The target was an effector-binding domain-containing protein from Kribbella.

Target sequence: MRTDHPESRIVHEQPTAVLRATLHRDEVRGWFRTAFDVVAEYLRRHGIAPCGFPFARYHVRADGRFEVEAGFPVAVRISGDRQILPSCLPGGHVVVAWHVGTFEQLGDAYRALDSWLQTEHGARAGDAWEVYHDPPNRTQRWRTEVIQPFRLN

Starting minibinder sequence: DEKDNYELLEELLGVEPLAFIPYYAILATYDYYIKRAPKSDRALKRQLYKDLRDHMKYMIKKFPKDKEQLKKEQKEDEEAEEKDEKEEEQ

Predicted complex (target, then binder):
Amino acid sequence: MRTDHPESRIVHEQPTAVLRATLHRDEVRGWFRTAFDVVAEYLRRHGIAPCGFPFARYHVRADGRFEVEAGFPVAVRISGDRQILPSCLPGGHVVVAWHVGTFEQLGDAYRALDSWLQTEHGARAGDAWEVYHDPPNRTQRWRTEVIQPFRLN
Amino acid sequence: DEKDNYELLEELLGVEPLAFIPYYAILATYDYYIKRAPKSDRALKRQLYKDLRDHMKYMIKKFPKDKEQLKKEQKEDEEAEEKDEKEEEQ
């Protein structure tokens, strides 16, 4: 298992379909157990194809609760419903680390991003997100893309 | 001053709950593509079901708290695969 050396790039804003929640610690596992399926079923019912792989975005609030987001990128902004929301991943400068291997070691990707930011004198500019590249018609190697918006100085 | 959010998340949630998220995202992805795969593409469907079975076996070992639910889903996946194979024969 390994994380490739981080690389910066400029990305475009990406429309998404998401399920979102503010959760206590003990709710996070149960929520993610079904969240991606709920979004995928919405997309299937409305004849909407995702334009990329599933992603998650999360952070901890000052009050200790977890803000969580799970979903799929879409080509055109969705209408949504009471559960499934139109949302967007930010465009601009990002630094990216790829992680190949088991997900228990995904923290290595974040450490590589932190090291890159320190070396480049950059600062985080919003929450990172994780993209789970595992196309069904590919090999057995799991690839997770970890994307961190940043600013210099 | 910025703190690494993942470090804080690992502290508060633990490594195992965070590692849990990608496994379920991948599971949902397999379910989505199996449902979308053309019925005529037998090789693709067979590969998708194989990948799903392998992923489920790994998850069952990895997440004992979810074992009962994952085994139920595994059985449902096997039933769905059998149904798809019968439809392909027609």
């Amino acid at each position: 298992m390994r994380t490739d050396h981080p690389e910066s790039r400029i990305v475009h804003e990406q429309p998404t379909a998401v399920l979102r929640a503010t959760l206590h610690r003990d709710e996070v596992r149960g929520w993610f157990r079904t969240a991606f399926d709920v979004v995928a079923e919405y997309l299937r019912r409305h004849g909407i194809a995702p334009c990329g792989f599933p992603f998650a975005r999360y952070h901890v609030r000052a009050d200790g609760r977890f803000e969580v987001e799970a979903g799929f990128p879409v080509a055109v902004r969705i209408s949504g419903d009471r559960q499934i929301l139109p949302s967007c991943l930010p465009g601009g400068h990002v630094v990216v680390a790829w992680h190949v291997g088991t997900f228990e070691q995904l923290g290595d990707a974040y450490r590589a991003l932190d090291s890159w930011l320190q070396t480049e004198h950059g600062a985080r500019a919003g929450d990172a997100w994780e993209v789970y590249h595992d196309p069904p018609n590919r090999t057995q190697r799991w690839r997770t893309e970890v994307i961190q918006p940043f600013r210099l100085n | 001053d910025e703190k690494d959010n993942y470090e804080l998340l690992e502290e508060l949630l633990g490594v195992e709950p965070l590692a849990f998220i990608p496994y379920y995202a991948i599971l949902a992805t397999y379910d989505y593509y199996i449902k979308r795969a053309p019925k005529s593409d037998r090789a693709l469907k067979r590969q998708l079901y194989k990948d799903l079975r392998d992923h489920m076996k790994y998850m069952i070992k990895k997440f004992p708290k979810d074992k009962e639910q994952l085994k139920k889903e595994q059985k449902e996946d096997e039933e769905a695969e059998e149904k798809d194979e019968k439809e392909e024969e027609q």

All structures and binding outcomes here were computed, and none was measured.

## Design 1: positions 21, 31 and 69

Benchmarked against the starting binder as parent, the variant with Ile21 to Lys, Asp31 to Ser and Gln69 to Met ranked far lower for predicted binding. Ile21 had nestled among target Phe32, Phe36, Tyr58 and Tyr132. The binder now docked differently, and Lys21 kept only Tyr58. A charge probably suited this aromatic pocket poorly, although the other mutations may have contributed.

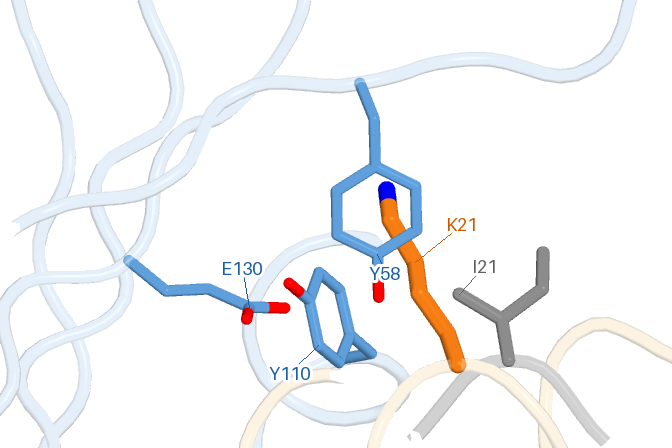
Ile21 (gray) to Lys (orange) near target Tyr58, Tyr110 and Glu130 (blue), with the parent laid onto the new pose. These views use one predicted model apiece and draw its polar contacts as dashes; the discussion ignores those that don't recur across predictions.

## Design 2: positions 4 and 24

With Asp4 to Arg and Tyr24 to Leu, the binder was predicted to bind far less tightly. In the parent, Asp4 lay beside target Asp114, and Tyr24 rested against target Arg33. The variant could not be placed reliably, so its contacts offered no explanation.

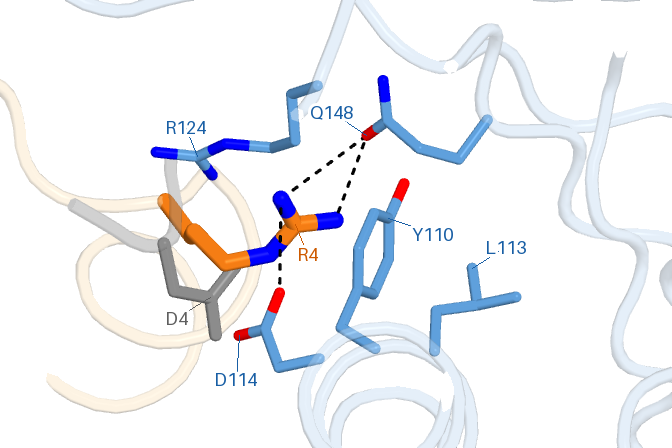
Asp4 to Arg, with target Tyr110, Asp114, Arg124 and Gln148.

## Design 3: position 22

Following Pro22 to Ala, the complex showed essentially unchanged predicted binding, and the parent was kept. Alanine met the same target rings as proline, Phe103 and Tyr132, although neighbouring binder residues Ala19 and Phe20 lost some contact. Either compact side chain seemed to fit this spot on helix 2.

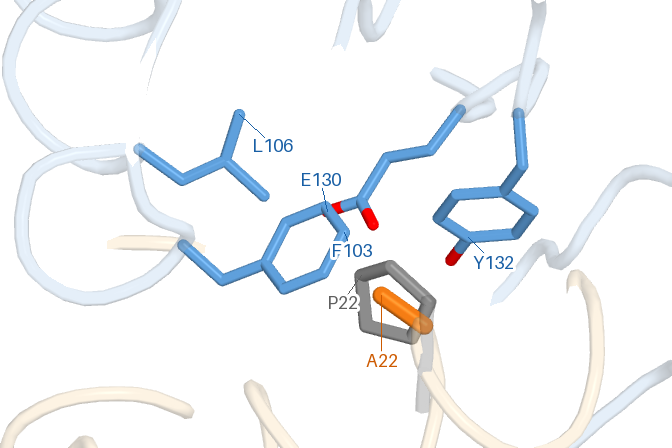
Pro22 to Ala, with target Phe103 and Tyr132.

## Design 4: positions 13, 24 and 26

The modelled interaction of the variant with Leu13 to Gly, Tyr24 to Gly and Ile26 to Arg lost strength against the parent. In a different pose, Gly13 gave up leucine's contacts with target Arg25, Val28 and Phe66, and Gly24 only grazed the surface. Arg26 stayed against target Trp142 and hydrogen-bonded to Thr144, but left Phe103. Lost packing and the helix-loosening tendency of glycine were both plausible causes.

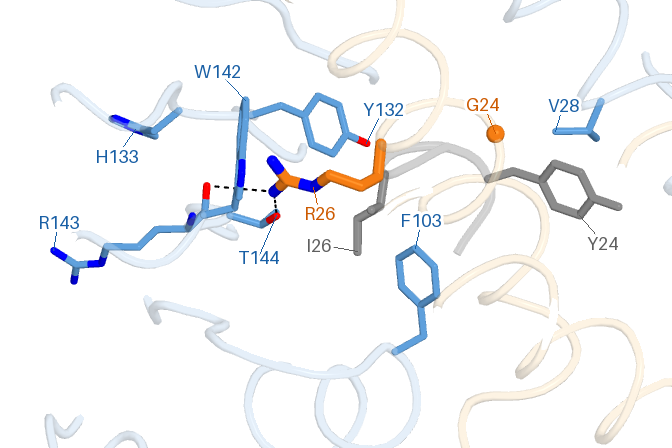
Ile26 to Arg and Tyr24 to Gly near target Val28, Phe103, Trp142 and Thr144, with the parent laid onto the new pose.

## Design 5: positions 4 and 8

Compared with the parent, the variant with Asp4 to Arg and Leu8 to Val ranked about equally for predicted binding and was not kept. Arg4 formed a salt bridge with target Asp114 but approached target Arg124, trading one like-charge pairing for another. Val8 settled against target Val60 as binder Leu12 left it, so gains and losses may have cancelled. The tolerance of Arg4 here suggested that Tyr24 to Leu had been the main problem in design 2.

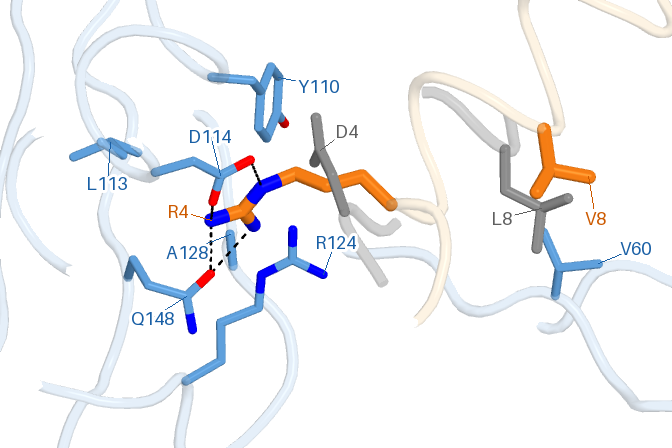
Asp4 to Arg and Leu8 to Val, with target Val60, Asp114 and Arg124.

## Design 6: positions 4 and 9

With Asp4 to Ser and Leu9 to Met, the binder was predicted to bind more tightly, and it became the parent. Ser4 removed a negative charge beside target Asp114. Met9, on helix 1, kept leucine's contacts with target Tyr58, Val60 and Phe66, though not His59. Binder Asn5 also gained hydrogen bonds to target His59, Asp127 and the Val60 backbone. Reduced repulsion, methionine's flexibility or both may have seated the helix better.

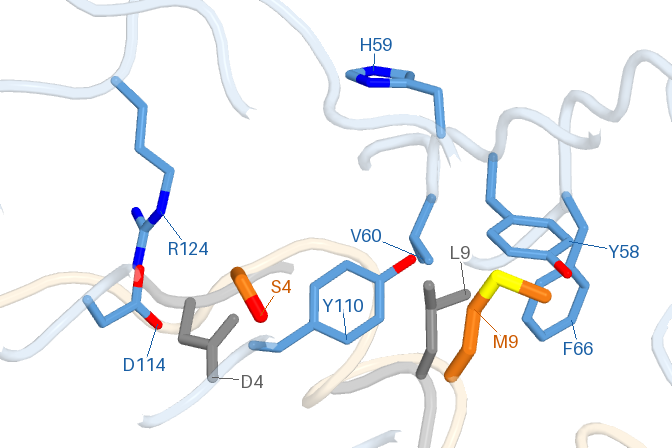
Leu9 to Met and Asp4 to Ser, with target Tyr58, Val60, Phe66 and Asp114.

## Design 7: position 31

Following Asp31 to Arg, the complex showed improved predicted binding, and the mutation was carried forward. Asp31, on helix 2, had faced another acid, target Asp37, whereas arginine formed a salt bridge with it. As this was the only mutation, turning repulsion into attraction was the likely reason.

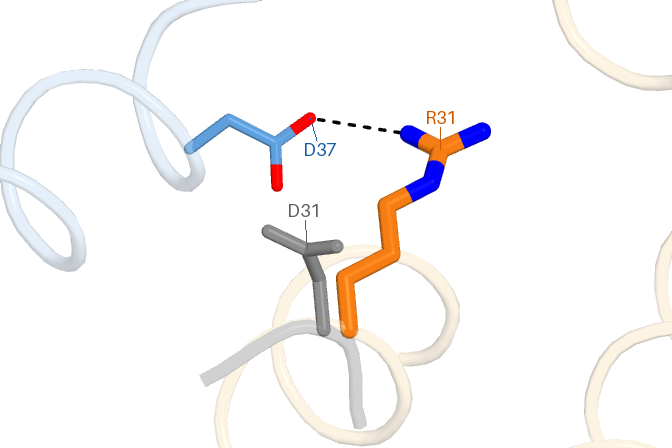
Asp31 to Arg, with target Asp37.

## Design 8: position 9

The computed interaction of the Met9 to Gln variant lost strength against the parent. Glutamine still lay against target Tyr58, Val60 and Phe66 and added a hydrogen bond to the Tyr58 backbone. However, binder Asn5 lost its bond to target His59, and binder Glu10 its salt bridge to target Arg111. This largely hydrophobic patch probably repaid too little of the cost of stripping water from an amide.

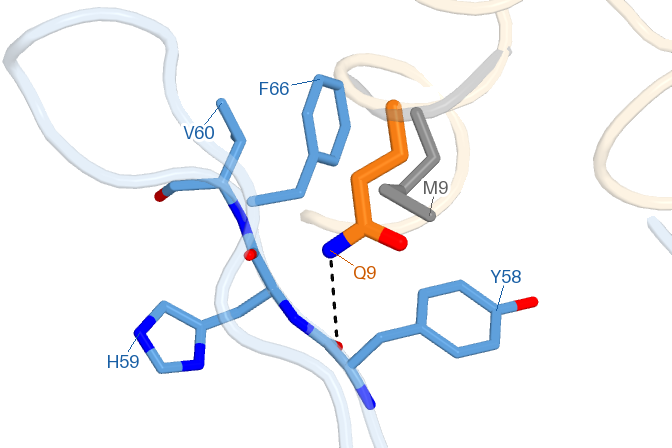
Met9 to Gln, with target Tyr58, His59, Val60 and Phe66.

## Design 9: positions 1, 24 and 36

Benchmarked against the parent, the variant with Asp1 to Asn, Tyr24 to Lys and Arg36 to Val ranked higher for predicted binding and replaced it. Lys24 lay along target Arg33, as tyrosine had, and added a hydrogen bond to its backbone. Position 36 only brushed target Arg44 before and after, though valine removed a positive charge near it. Position 1 made no lasting contact in either form, while binder Tyr32 gained contact with target Leu43. No single mutation could be credited.

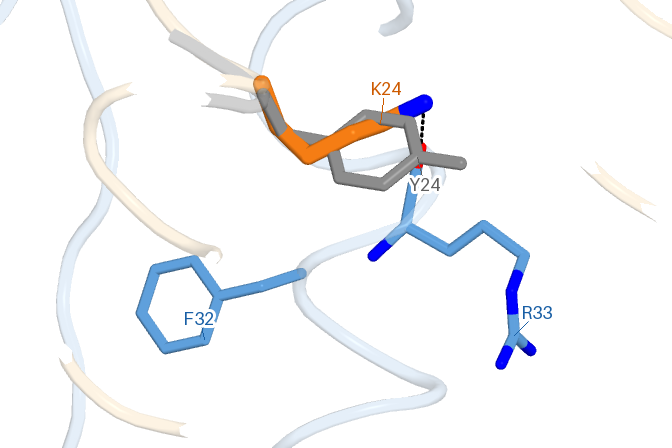
Tyr24 to Lys, with target Phe32 and Arg33.

## Design 10: positions 4 and 5

With Ser4 to Asp and Asn5 to Thr, the binder was expected to bind much less tightly than the parent. Asn5 had hydrogen-bonded to target Asp127 and the backbone of target Tyr58 and Val60, but the shorter, branched threonine scarcely reached Val60. Losing that network probably mattered, though the restored acid at position 4 may have shared the blame.

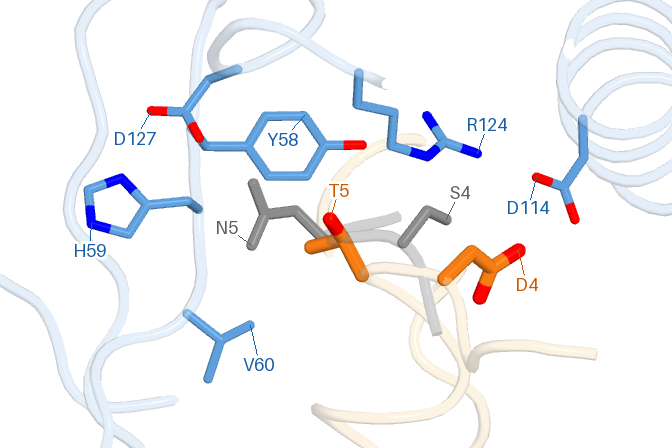
Asn5 to Thr and Ser4 to Asp, with target Tyr58, Val60, Arg124 and Asp127.

## Design 11: positions 12, 19 and 31

Following Leu12 to Val, Ala19 to Gly and Arg31 to Glu, the complex showed severely impaired predicted binding. In the parent, Leu12 touched target Phe66, Ala19 sat against target Phe103 and Glu104, and Arg31 paired with target Asp37. No dependable pose emerged to show whether the smaller side chains or the reversed charge mattered more.

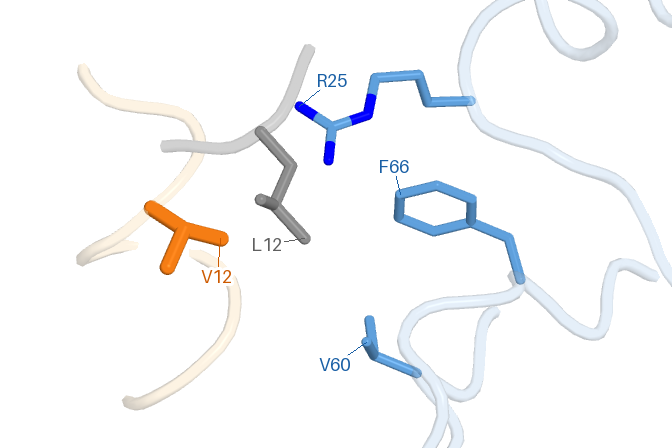
Leu12 to Val near target Arg25, Val60 and Phe66, with the variant laid onto the parent's pose.

## Design 12: positions 8, 21 and 25

The modelled interaction of the variant with Leu8 to Met, Ile21 to Val and Ala25 to Leu was far weaker than the parent's. Met8 stayed on target Val60, but Val21 kept only target Phe32, losing Phe36 and Tyr58. Leu25 lost target Pro54, and farther along helix 2, binder Arg31 lost its salt bridge. Valine may have underfilled the aromatic pocket, while leucine may have crowded a close fit.

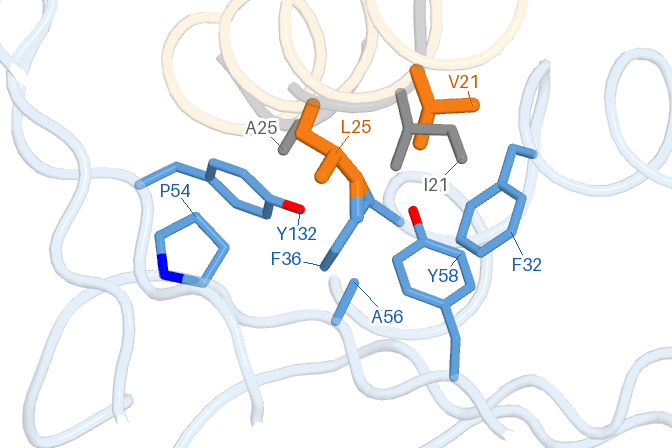
Ile21 to Val and Ala25 to Leu, with target Phe32, Phe36, Pro54, Tyr58 and Tyr132.

## Design 13: position 35

Set against the parent, the Lys35 to Arg variant ranked about equally for predicted binding, and lysine was retained. Arginine still leaned on target Arg44 but lacked the salt bridge to target Glu41. That bridge may have been worth little, or new contacts, such as a hydrogen bond from binder Tyr23 to target Glu104, may have compensated.

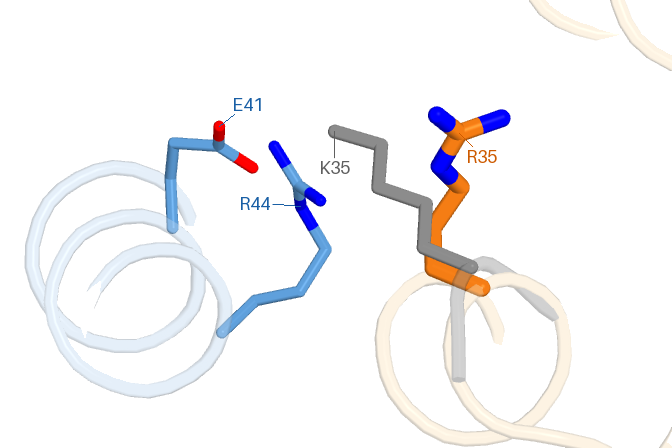
Lys35 to Arg, with target Glu41 and Arg44.

## Design 14: positions 5 and 25

With Asn5 to Ile and Ala25 to Leu, the binder was predicted to bind far less tightly, and its placement was uncertain. An isoleucine side chain could not supply the hydrogen bonds of Asn5, and leucine added bulk where Ala25 had met target Phe36, Pro54 and Tyr132. Either could have caused the loss.

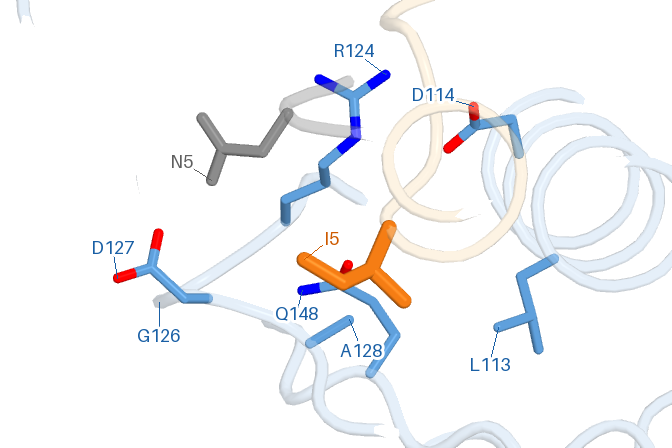
Asn5 to Ile near target Asp114, Arg124 and Asp127, with the variant laid onto the parent's pose.

## Design 15: positions 2, 16 and 31

Following Glu2 to Arg, Glu16 to His and Arg31 to Glu, the complex showed greatly impaired computed binding. In the parent, Glu2 made a backbone hydrogen bond with target Arg124, while Glu16 and Arg31 formed salt bridges with target Arg29 and Asp37, respectively. Poorer charge matching was a reasonable suspect, but there was no trustworthy pose to check it against.

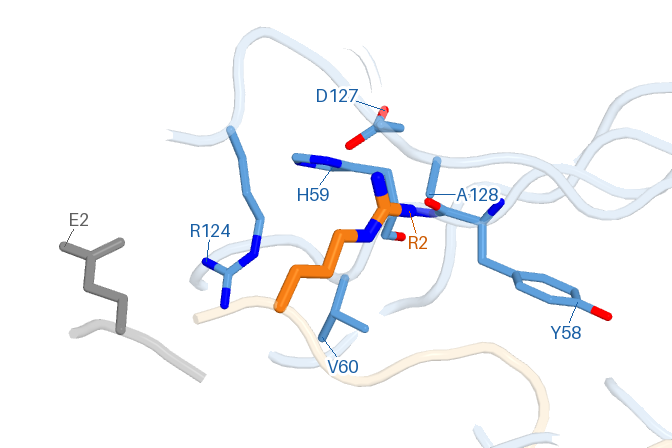
Glu2 to Arg near target Arg124 and Asp127, with the variant laid onto the parent's pose.

## Design 16: position 31

The predicted interaction of the Arg31 to Glu variant lost a great deal of strength against the parent. The binder shifted, and Glu31 paired with target Arg29 and Arg33, where arginine had paired with Asp37. Helix 1 lost contacts with target Asp127, Arg111 and Phe66. Repulsion from Asp37 probably encouraged the shift, and this mutation alone might have accounted for designs 11 and 15.

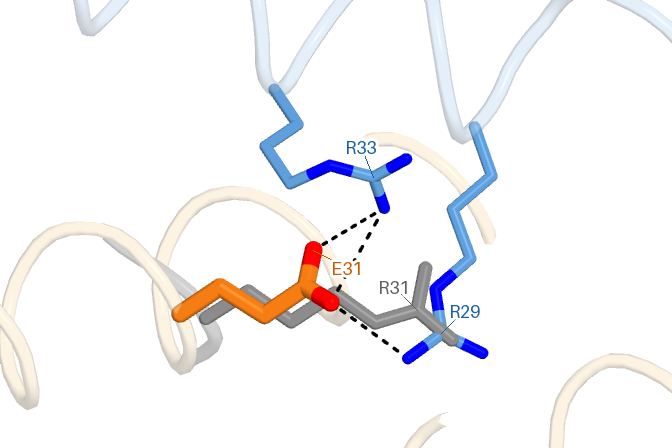
Arg31 to Glu near target Arg29 and Arg33, with the parent laid onto the new pose.

## The best design and what the predictions favored

Design 9 was the best overall and ranked far above the start for predicted binding. It carried Asp1 to Asn, Asp4 to Ser, Leu9 to Met, Tyr24 to Lys, Asp31 to Arg and Arg36 to Val.

Final sequence: NEKSNYELMEELLGVEPLAFIPYKAILATYRYYIKVAPKSDRALKRQLYKDLRDHMKYMIKKFPKDKEQLKKEQKEDEEAEEKDEKEEEQ

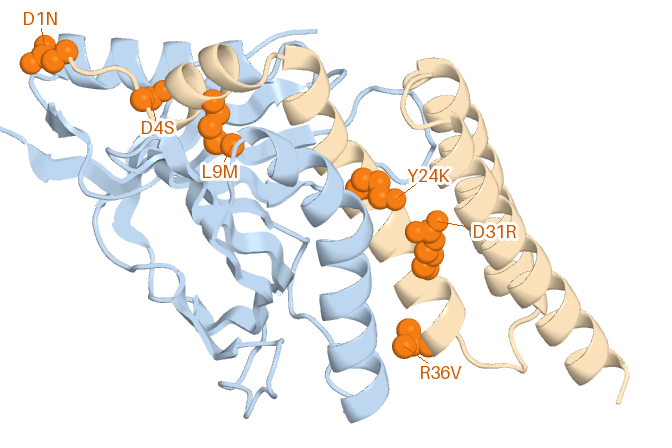
The final complex, with the target pale blue, the binder pale orange and side chains that differ from the start as orange spheres.

The predictions favored a close hydrophobic fit between binder helix 2 and the target's aromatic residues. That meant isoleucine at 21 against target Phe32, Phe36 and Tyr58, proline or alanine at 22, and alanine at 25, with Ile26 against target Phe103 and Trp142. The clearest charge preference was for arginine at 31, opposite target Asp37. Lysine at 24 appeared to suit target Arg33, and position 35 accepted lysine or arginine.

On helix 1, they favored hydrophobic side chains such as Met9 and Leu13 around target Phe66, and Asn5 for hydrogen bonds to target Asp127 and the strand holding Val60. A neutral serine in the preceding loop, at 4, was compatible with that arrangement.

The firmest things to avoid were an acid at binder position 31 and a polar amide at 9, both tested alone. Replacing Asn5, shrinking or charging Ile21, enlarging Ala25, putting leucine at 24 and introducing glycines into the contact helices were also disfavored, but only ever tested alongside other mutations.